User: The target is a DUF4440 domain-containing protein from Caenorhabditis, possibly a single domain of it: MSKEEFQKIHDEMRALKTAGKHDEFAKKFAAKDAIFMGPLHDPCNAADAAKLAGSEKMAALVKSDFNVKIDDITQLGDVVIERCTITAKLPTGDKTGWSLAVWVKEGGAWKIRNSCTTFKAPIPQQ
The starting design is a 94-residue minibinder: SFSAGSEAERKALLEKAEKELEEDEKAIERNLKKAEEMGIDYENMDYEQILAALKNSTDKEKAEVLAFLAVVRYLEYIAMSLGEFFSSSGSSSQ

Here is the predicted structure of the unmutated complex.
């Protein structure tokens, strides 16, 4: 699988997200039993992640541009390990984060099995 | 006197901040301006640091701003954590 093929997948994901089609997104791109991880929330399944991301509080806040840059793709048979840089212009300033995603092949299509995202944070004062 | 050291008072401030965020499109701009005027270095504070500053606050107006910033920072981090895959908003800047 080429980086160009993965870029097309990300373009399709963005189109569904922009259209608010969360059920179609989960059906097309979330593997069975997929788990999404990040700071400040418990690991969650695709349905719970979609609900959290589409909540009224999130909609009131998130009018920001997100940029996802694929830094590396490593394919090991029917498993792809993808590393991305995420940048966003958020209300309280620009933020940089990183994600690691594991993709698997289900029914002939690549789907997200796990993801984990982290962000650069200030060093705590002591 | 006022003290955000009380868990009940902090909870009330956070709930008020969430409601303000949902109901007032100008709330973010207003609270960021207040934070700058108060010398709050929010851009260099993560969620836990903002919460710590809130817990130590004895000024009600400052505590309201800190509670608002804590809510926004919390949601921003969640939005970035899920935004690659599930956000209903966002755009390509490429």
């Amino acid at each position: 699988m080429s980086k160009e093929e993965f870029q097309k997948i990300h373009d399709e994901m963005r189109a569904l997200k922009t259209a608010g089609k969360h059920d179609e997104f989960a059906k097309k791109f979330a593997a069975k039993d997929a788990i999404f991880m990040g700071p400040l929330h418990d690991p969650c399944n695709a349905a719970d992640a979609a609900k959290l991301a589409g909540s009224e509080k999130m909609a009131a806040l998130v009018k920001s541009d997100f940029n996802v840059k694929i830094d590396d793709i490593t394919q090991l048979g029917d498993v792809v390990i993808e590393r991305c840089t995420i940048t966003a212009k958020l209300p309280t300033g620009d933020k940089t984060g990183w994600s690691l995603a594991v993709w698997v092949k289900e029914g002939g299509a690549w789907k997200i099995r796990n993801s984990c995202t982290t962000f650069k944070a200030p060093i705590p004062q002591q | 006197s006022f003290s955000a050291g009380s868990e009940a008072e902090r909870k009330a401030l956070l709930e008020k901040a969430e409601k303000e965020l949902e109901e007032d499109e100008k709330a973010i701009e207003r609270n960021l301006k207040k934070a700058e005027e108060m010398g709050i270095d929010y851009e260099n504070m993560d969620y836990e640091q903002i919460l710590a500053a809130l817990k130590n606050s004895t000024d009600k107006e400052k505590a309201e701003v800190l509670a608002f910033l804590a809510v926004v920072r919390y949601l921003e981090y969640i939005a970035m954590s899920l935004g690659e895959f599930f956000s209903s908003s966002g755009s390509s800047s490429q």
Where does it sit?

Reply: All structures and outcomes here are computed predictions, with no experimental check. The binder's fourth and fifth helices supply most contacts. Its Met80, Phe85 and Phe86 lie against largely nonpolar surfaces of the target's strands and helices, while its Glu76 reaches the target loop bearing Leu90 and Thr92.

User: The first trial changes binder Ser81, in helix 4, to Val. What happens?

Reply: The modelled interaction gets weaker, and no reliable pose emerges. Ser81 hydrogen-bonds to target His41 and, through backbone, to Thr117. Valine lacks the hydroxyl and is branched, so it probably suits this polar spot poorly. The starting design remains the running best.

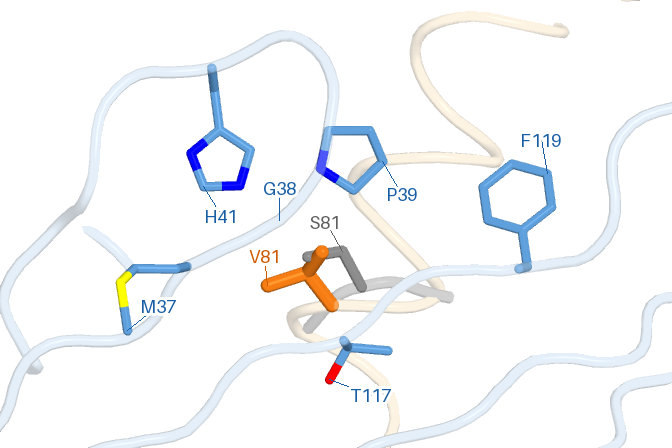
Ser81 to Val near target His41, Thr117 and Phe119, with the old side chain gray, the new one orange and target residues blue. The close-ups each come from a single predicted structure, whose polar contacts are dashed; a bond that most other predictions lack is treated as absent in the text.

User: What about Gly83 to Pro, Ser87 to Ala and Gln94 to Trp together?

Reply: The modelled interaction gets stronger, and the pose shifts. In helix 5, Pro83 trades glycine's backbone hydrogen bond to target Lys17 for packing against Phe25 and Phe36, while Ala87 settles on target Met13. In the tail, Trp94 reaches target Lys3, Phe6 and Ile70, where glutamine has no lasting contact. Added nonpolar contact may explain the gain, though no single mutation can be credited. All three enter the running best.

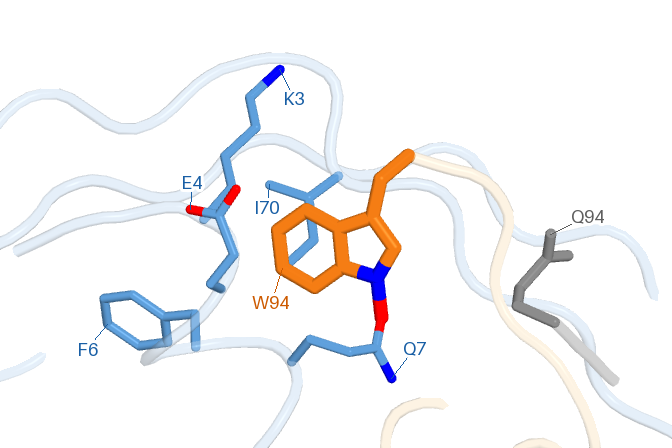
Gln94 to Trp near target Lys3, Phe6 and Ile70, with the old binder laid onto the new pose.

User: Next come Glu22 to Asp, Ala79 to His and Phe86 to Tyr.

Reply: These leave the modelled interaction much weaker, without a dependable pose, and are dropped. Beforehand, Glu22 in helix 1 lies against target Glu56 and Lys57, Ala79 grazes target Met58, and Phe86 contacts target Ile86, Ser99 and Ser115. Histidine may crowd the interface, or tyrosine may bury an unpaired hydroxyl, but the effects cannot be separated.

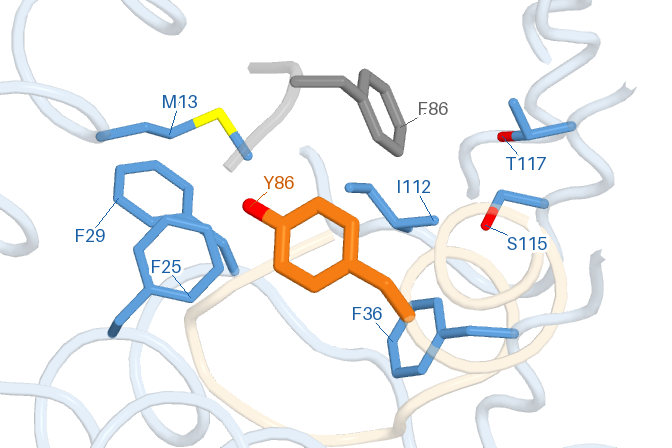
Phe86 to Tyr near target Met13, Phe36 and Ser115, with the variant laid onto the earlier pose.

User: And Glu84 to Trp, in helix 5?

Reply: The modelled interaction is essentially unchanged. Glu84 hydrogen-bonds to target His22 and touches Phe25. Tryptophan bonds to that histidine's backbone and also covers target Ala26, Phe36, Ala49, Ala50 and Ala53. The contacts do not explain why this wider coverage brings no gain. The running best keeps Glu84.

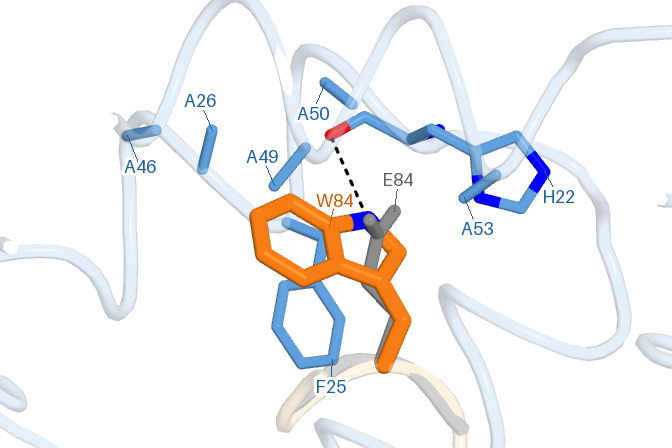
Glu84 to Trp beside target His22, Phe25 and Ala49.

User: How do Ser91 to Gln and Ser92 to Glu fare in the tail?

Reply: They make no real difference to the modelled interaction and are not kept. Position 91 exchanges glancing contacts near target Asn67 for equally faint ones near Gln7. Glu92 loses serine's hydrogen bond to the backbone of target Val68, which suggests that bond matters little.

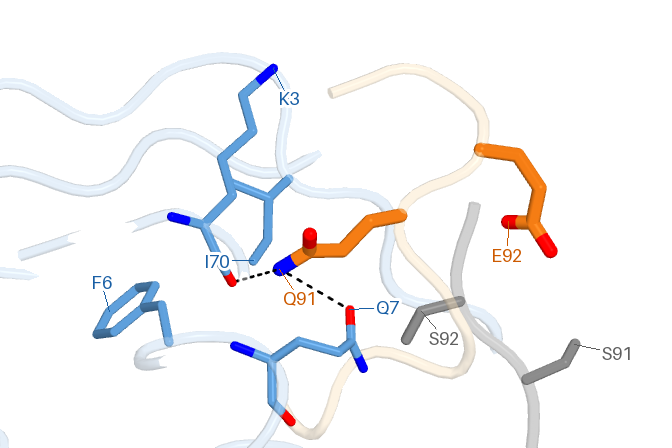
Ser91 to Gln and Ser92 to Glu near target Lys3, Gln7 and Ile70, with the old binder laid onto the new pose.

User: Suppose Glu84 goes to Gln and Ser89 to Pro.

Reply: The modelled interaction holds about level. Gln84 loses the hydrogen bond to target His22 but touches Phe25 and Ala53. In the tail, Pro89 gives up serine's bond to the backbone of target Val68. Neither bond seems essential, and the running best stands.

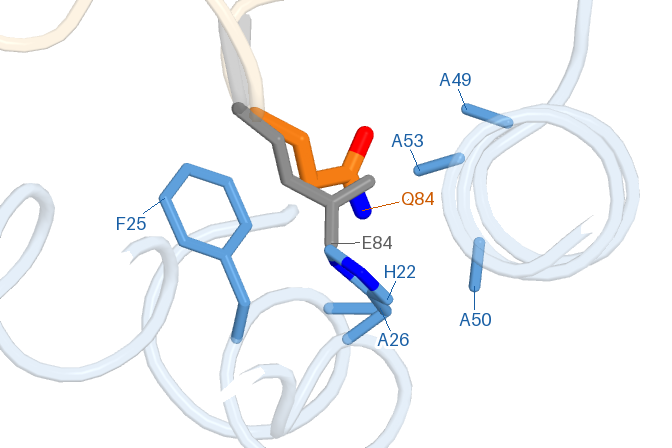
Glu84 to Gln beside target His22, Phe25 and Ala53.

User: What follows from Glu76 to His with Glu84 to Lys?

Reply: A far weaker modelled interaction, with no trustworthy pose, so both are discarded. Glu76, in helix 4, lies against target Leu61 and Leu90 and hydrogen-bonds to both the side chain and backbone of Thr92. Histidine may be unable to reproduce those bonds, although lysine's positive charge near target His22 could also contribute.

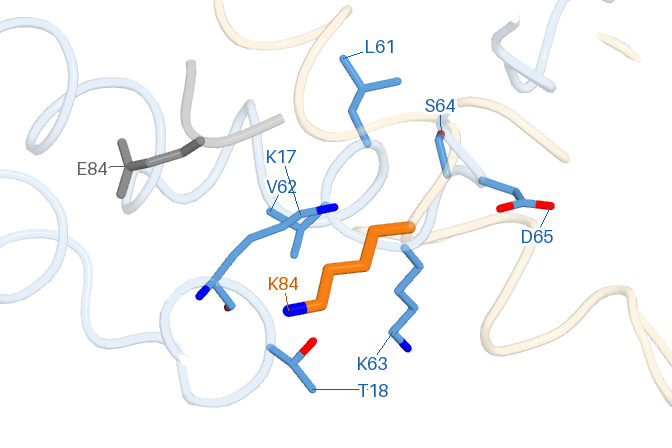
Glu84 to Lys near target Lys17, Leu61 and Val62, with the variant laid onto the earlier pose.

User: What does Ala87 to Glu do alone?

Reply: It weakens the modelled interaction, so alanine stays. Ala87 rests on target Met13 and makes a backbone hydrogen bond to His10. Glutamate instead meets target Arg14 and Val68 and forms a salt bridge with Lys17, while binder Met80 loses target Ile86. The charge pair apparently does not repay the loss of a small residue's close fit.

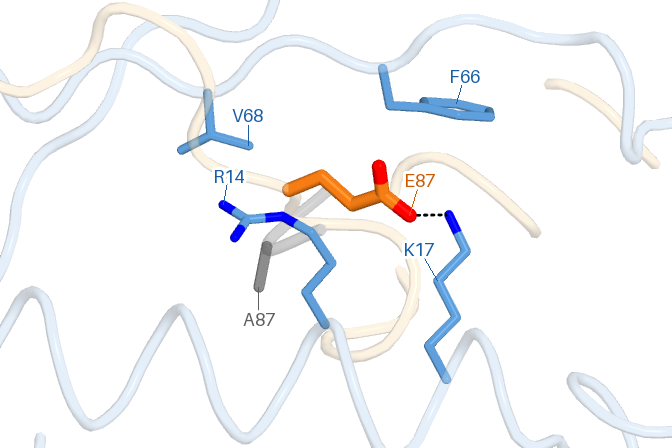
Ala87 to Glu near target Arg14, Lys17 and Val68, with the old binder laid onto the new pose.

User: How about Glu84 to Pro and Trp94 to Gln?

Reply: Little changes in the modelled interaction. Pro84 retains only target Phe25, and Gln94 leaves the patch around target Phe6, while binder Leu82 gains target Phe36 and Cys44. Trp94 thus looks dispensable in this combination, though compensation is possible. Neither mutation is adopted.

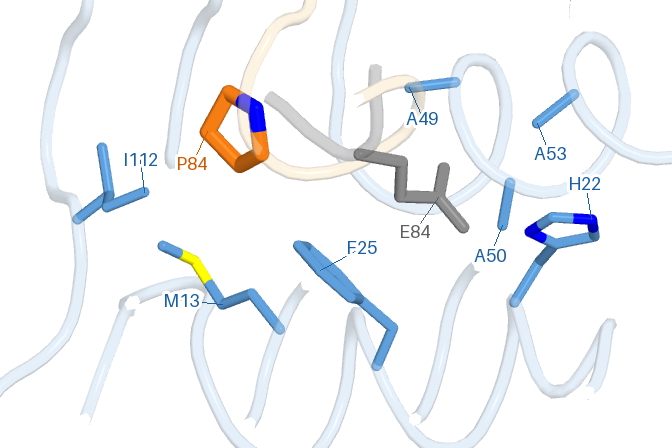
Glu84 to Pro near target His22, Phe25 and Ala53.

User: Now take Leu32 to Met with Glu84 to Trp.

Reply: This pair strengthens the modelled interaction and joins the running best. In helix 2, Met32 rests against target Thr92, which leucine only brushes. Trp84 spreads over the same aromatic and alanine-rich surface as before, now including target Ala46. Since Trp84 alone is neutral, the gain seems to need Met32, either by itself or in partnership.

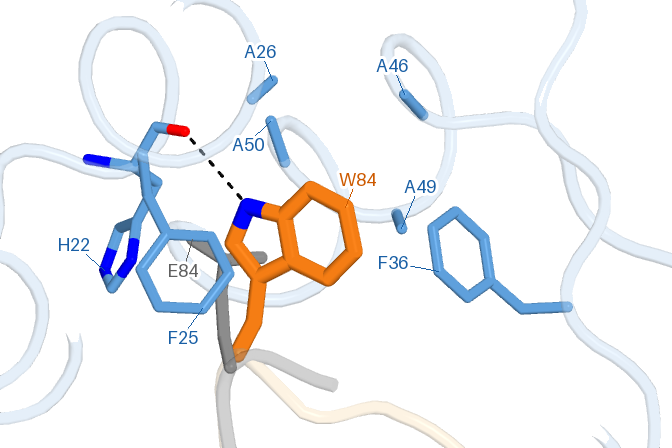
Glu84 to Trp among target His22, Phe25, Phe36 and Ala46.

User: What is the effect of Lys62 to Glu, in helix 4?

Reply: The modelled interaction stays much as it is. Neither side chain has a persistent target contact, which probably makes the charge reversal harmless. A salt bridge appears between binder Glu76 and target Lys95, without evident benefit, and Lys62 is retained.

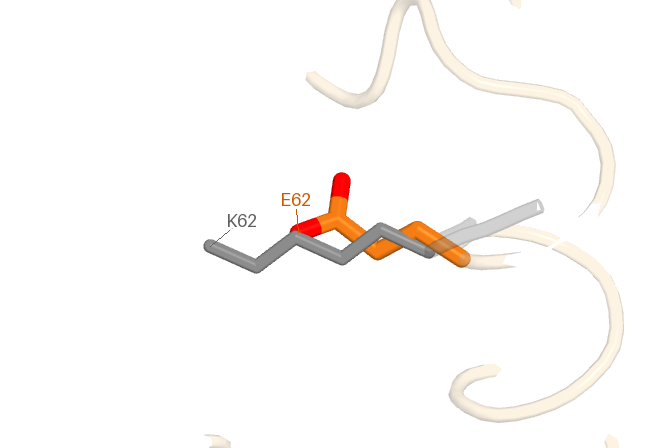
Lys62 to Glu, with no target residue close enough to draw.

User: And Asp46 to Ala, Glu76 to Thr and Phe85 to Leu?

Reply: The modelled interaction weakens sharply, and the running best is unaltered. Loop position 46 only skims target Pro122 either way. The shorter Thr76 keeps target Leu90 but loses Leu61, Pro91 and both hydrogen bonds to Thr92. Leu85 preserves phenylalanine's contacts except target Leu52. Position 76 is the likeliest cause, though it is not isolated.

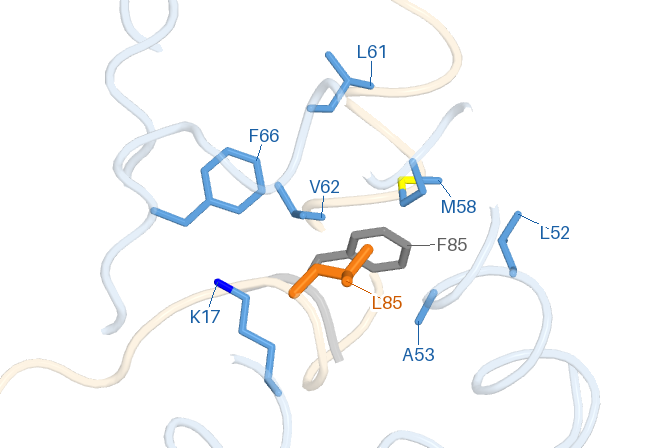
Phe85 to Leu near target Leu52, Ala53, Met58 and Val62.

User: What happens with Arg73 to Ile, in helix 4?

Reply: Here the modelled interaction gets stronger, and Ile73 is carried forward. Arginine hydrogen-bonds to target Thr92 but puts a positive charge near Lys95. Isoleucine lies against that threonine, and binder Glu76 forms a salt bridge with the lysine. That bridge also appears in the neutral Lys62 trial, so relief of repulsion and nonpolar packing are more plausible explanations.

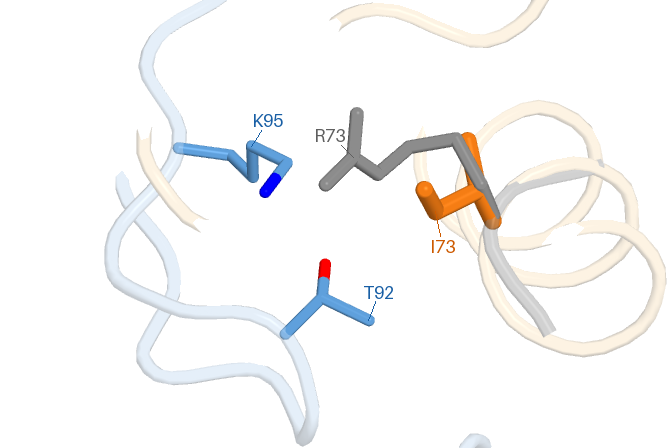
Arg73 to Ile beside target Thr92 and Lys95.

User: Consider Glu76 to Phe, Pro83 to Val and Ser89 to Asn.

Reply: The modelled interaction becomes much weaker, with no credible pose, so none is kept. Phenylalanine cannot make Glu76's bonds to target Thr92 and Lys95. Also replaced are Pro83, which nestles against target Phe25, Phe36 and Ile112, and Ser89, now hydrogen-bonded to target Lys17. Any of these could contribute.

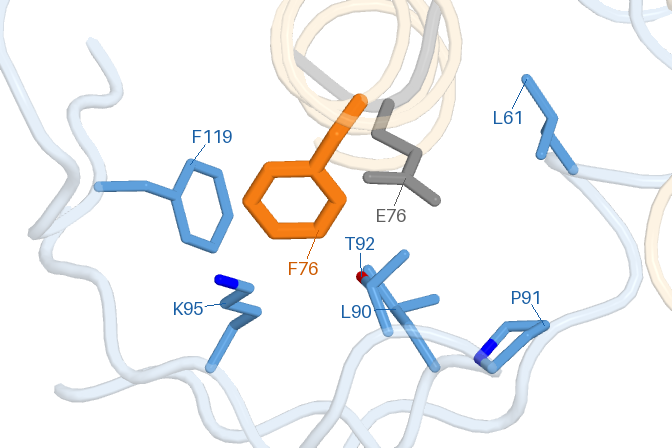
Glu76 to Phe near target Leu90, Thr92 and Lys95.

User: What about Glu76 to Met and Trp94 to Ile?

Reply: The result is a greatly weakened modelled interaction, and both are set aside. Met76 touches target Leu90 and Lys95 but makes neither the hydrogen bonds nor the salt bridge. Ile94 keeps only target Lys3, losing Phe6, Ile70 and Ile73. Because removing Trp94 is tolerated in another trial, suspicion falls mainly on position 76.

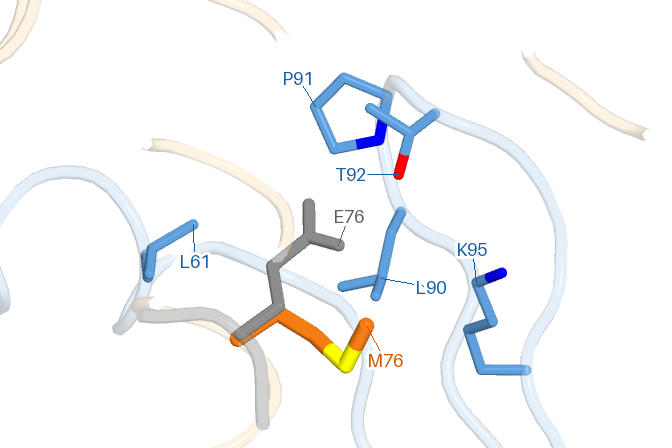
Glu76 to Met near target Leu90, Thr92 and Lys95.

User: And Glu43 to Lys, Ala79 to Ser and Phe86 to Met?

Reply: With these the modelled interaction gets weaker, so the running best holds. Loop residue 43 loses target Gly93, and Ser79 touches target Met58 instead of Leu61. Met86 merely grazes target Val68, whereas phenylalanine lies against Phe66, Val68 and Ile86. Losing that ring is a plausible cause, though the other mutations may share responsibility.

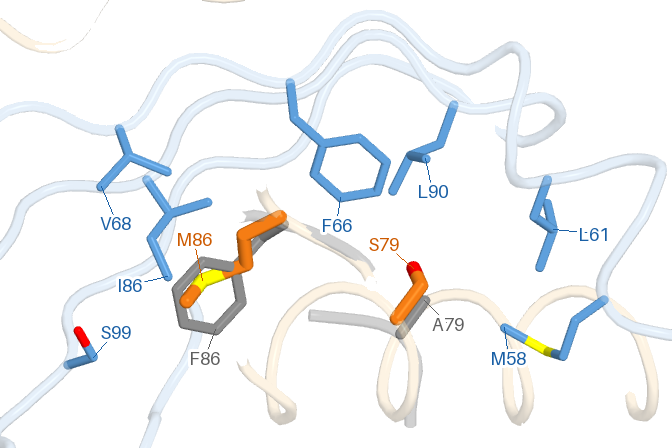
Phe86 to Met and Ala79 to Ser near target Met58, Leu61, Phe66, Val68 and Ile86.

User: Which design is best overall?

Reply: The one carrying Met32, Ile73, Pro83, Trp84, Ala87 and Trp94. Its modelled interaction is far stronger than the starting design's, and its interface is predicted with confidence.
Its sequence is: SFSAGSEAERKALLEKAEKELEEDEKAIERNMKKAEEMGIDYENMDYEQILAALKNSTDKEKAEVLAFLAVVIYLEYIAMSLPWFFASSGSSSW

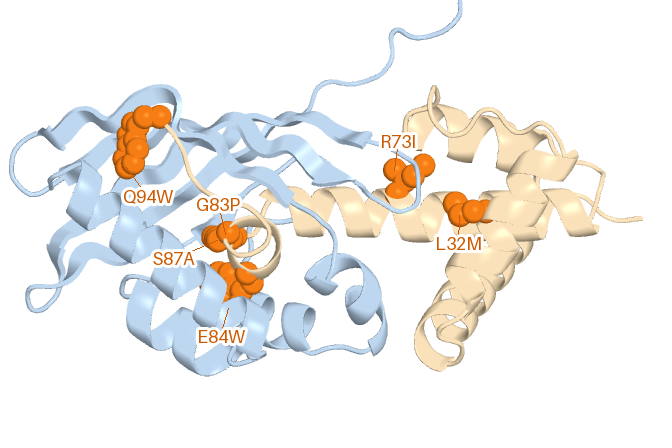
The final complex, with the target pale blue, the binder pale orange and side chains that differ from the start as orange spheres.

User: What does this target want from a binder?

Reply: The predictions favor a nonpolar core with a few precise polar contacts. Binder Met80 lies against target Phe66, Ile86 and Phe119, Pro83 and Trp84 cover target Phe25 and Phe36, and Phe85 and Phe86 flank target Phe66. Positions 84 and 94 tolerate some quite different side chains, so their tryptophans look less critical than their broad contacts suggest.

At the target's Thr92 loop, the predictions favor glutamate at binder position 76 and an uncharged, nonpolar neighbor at 73. Every trial replacing Glu76 fares much worse, although each includes other mutations. They also favor a small hydroxyl side chain at 81, facing target His41, and alanine at 87, beside target Met13.

They disfavor valine at 81, glutamate at 87, positive charge near target Lys95 and, less certainly, replacing Ala79 or Phe86.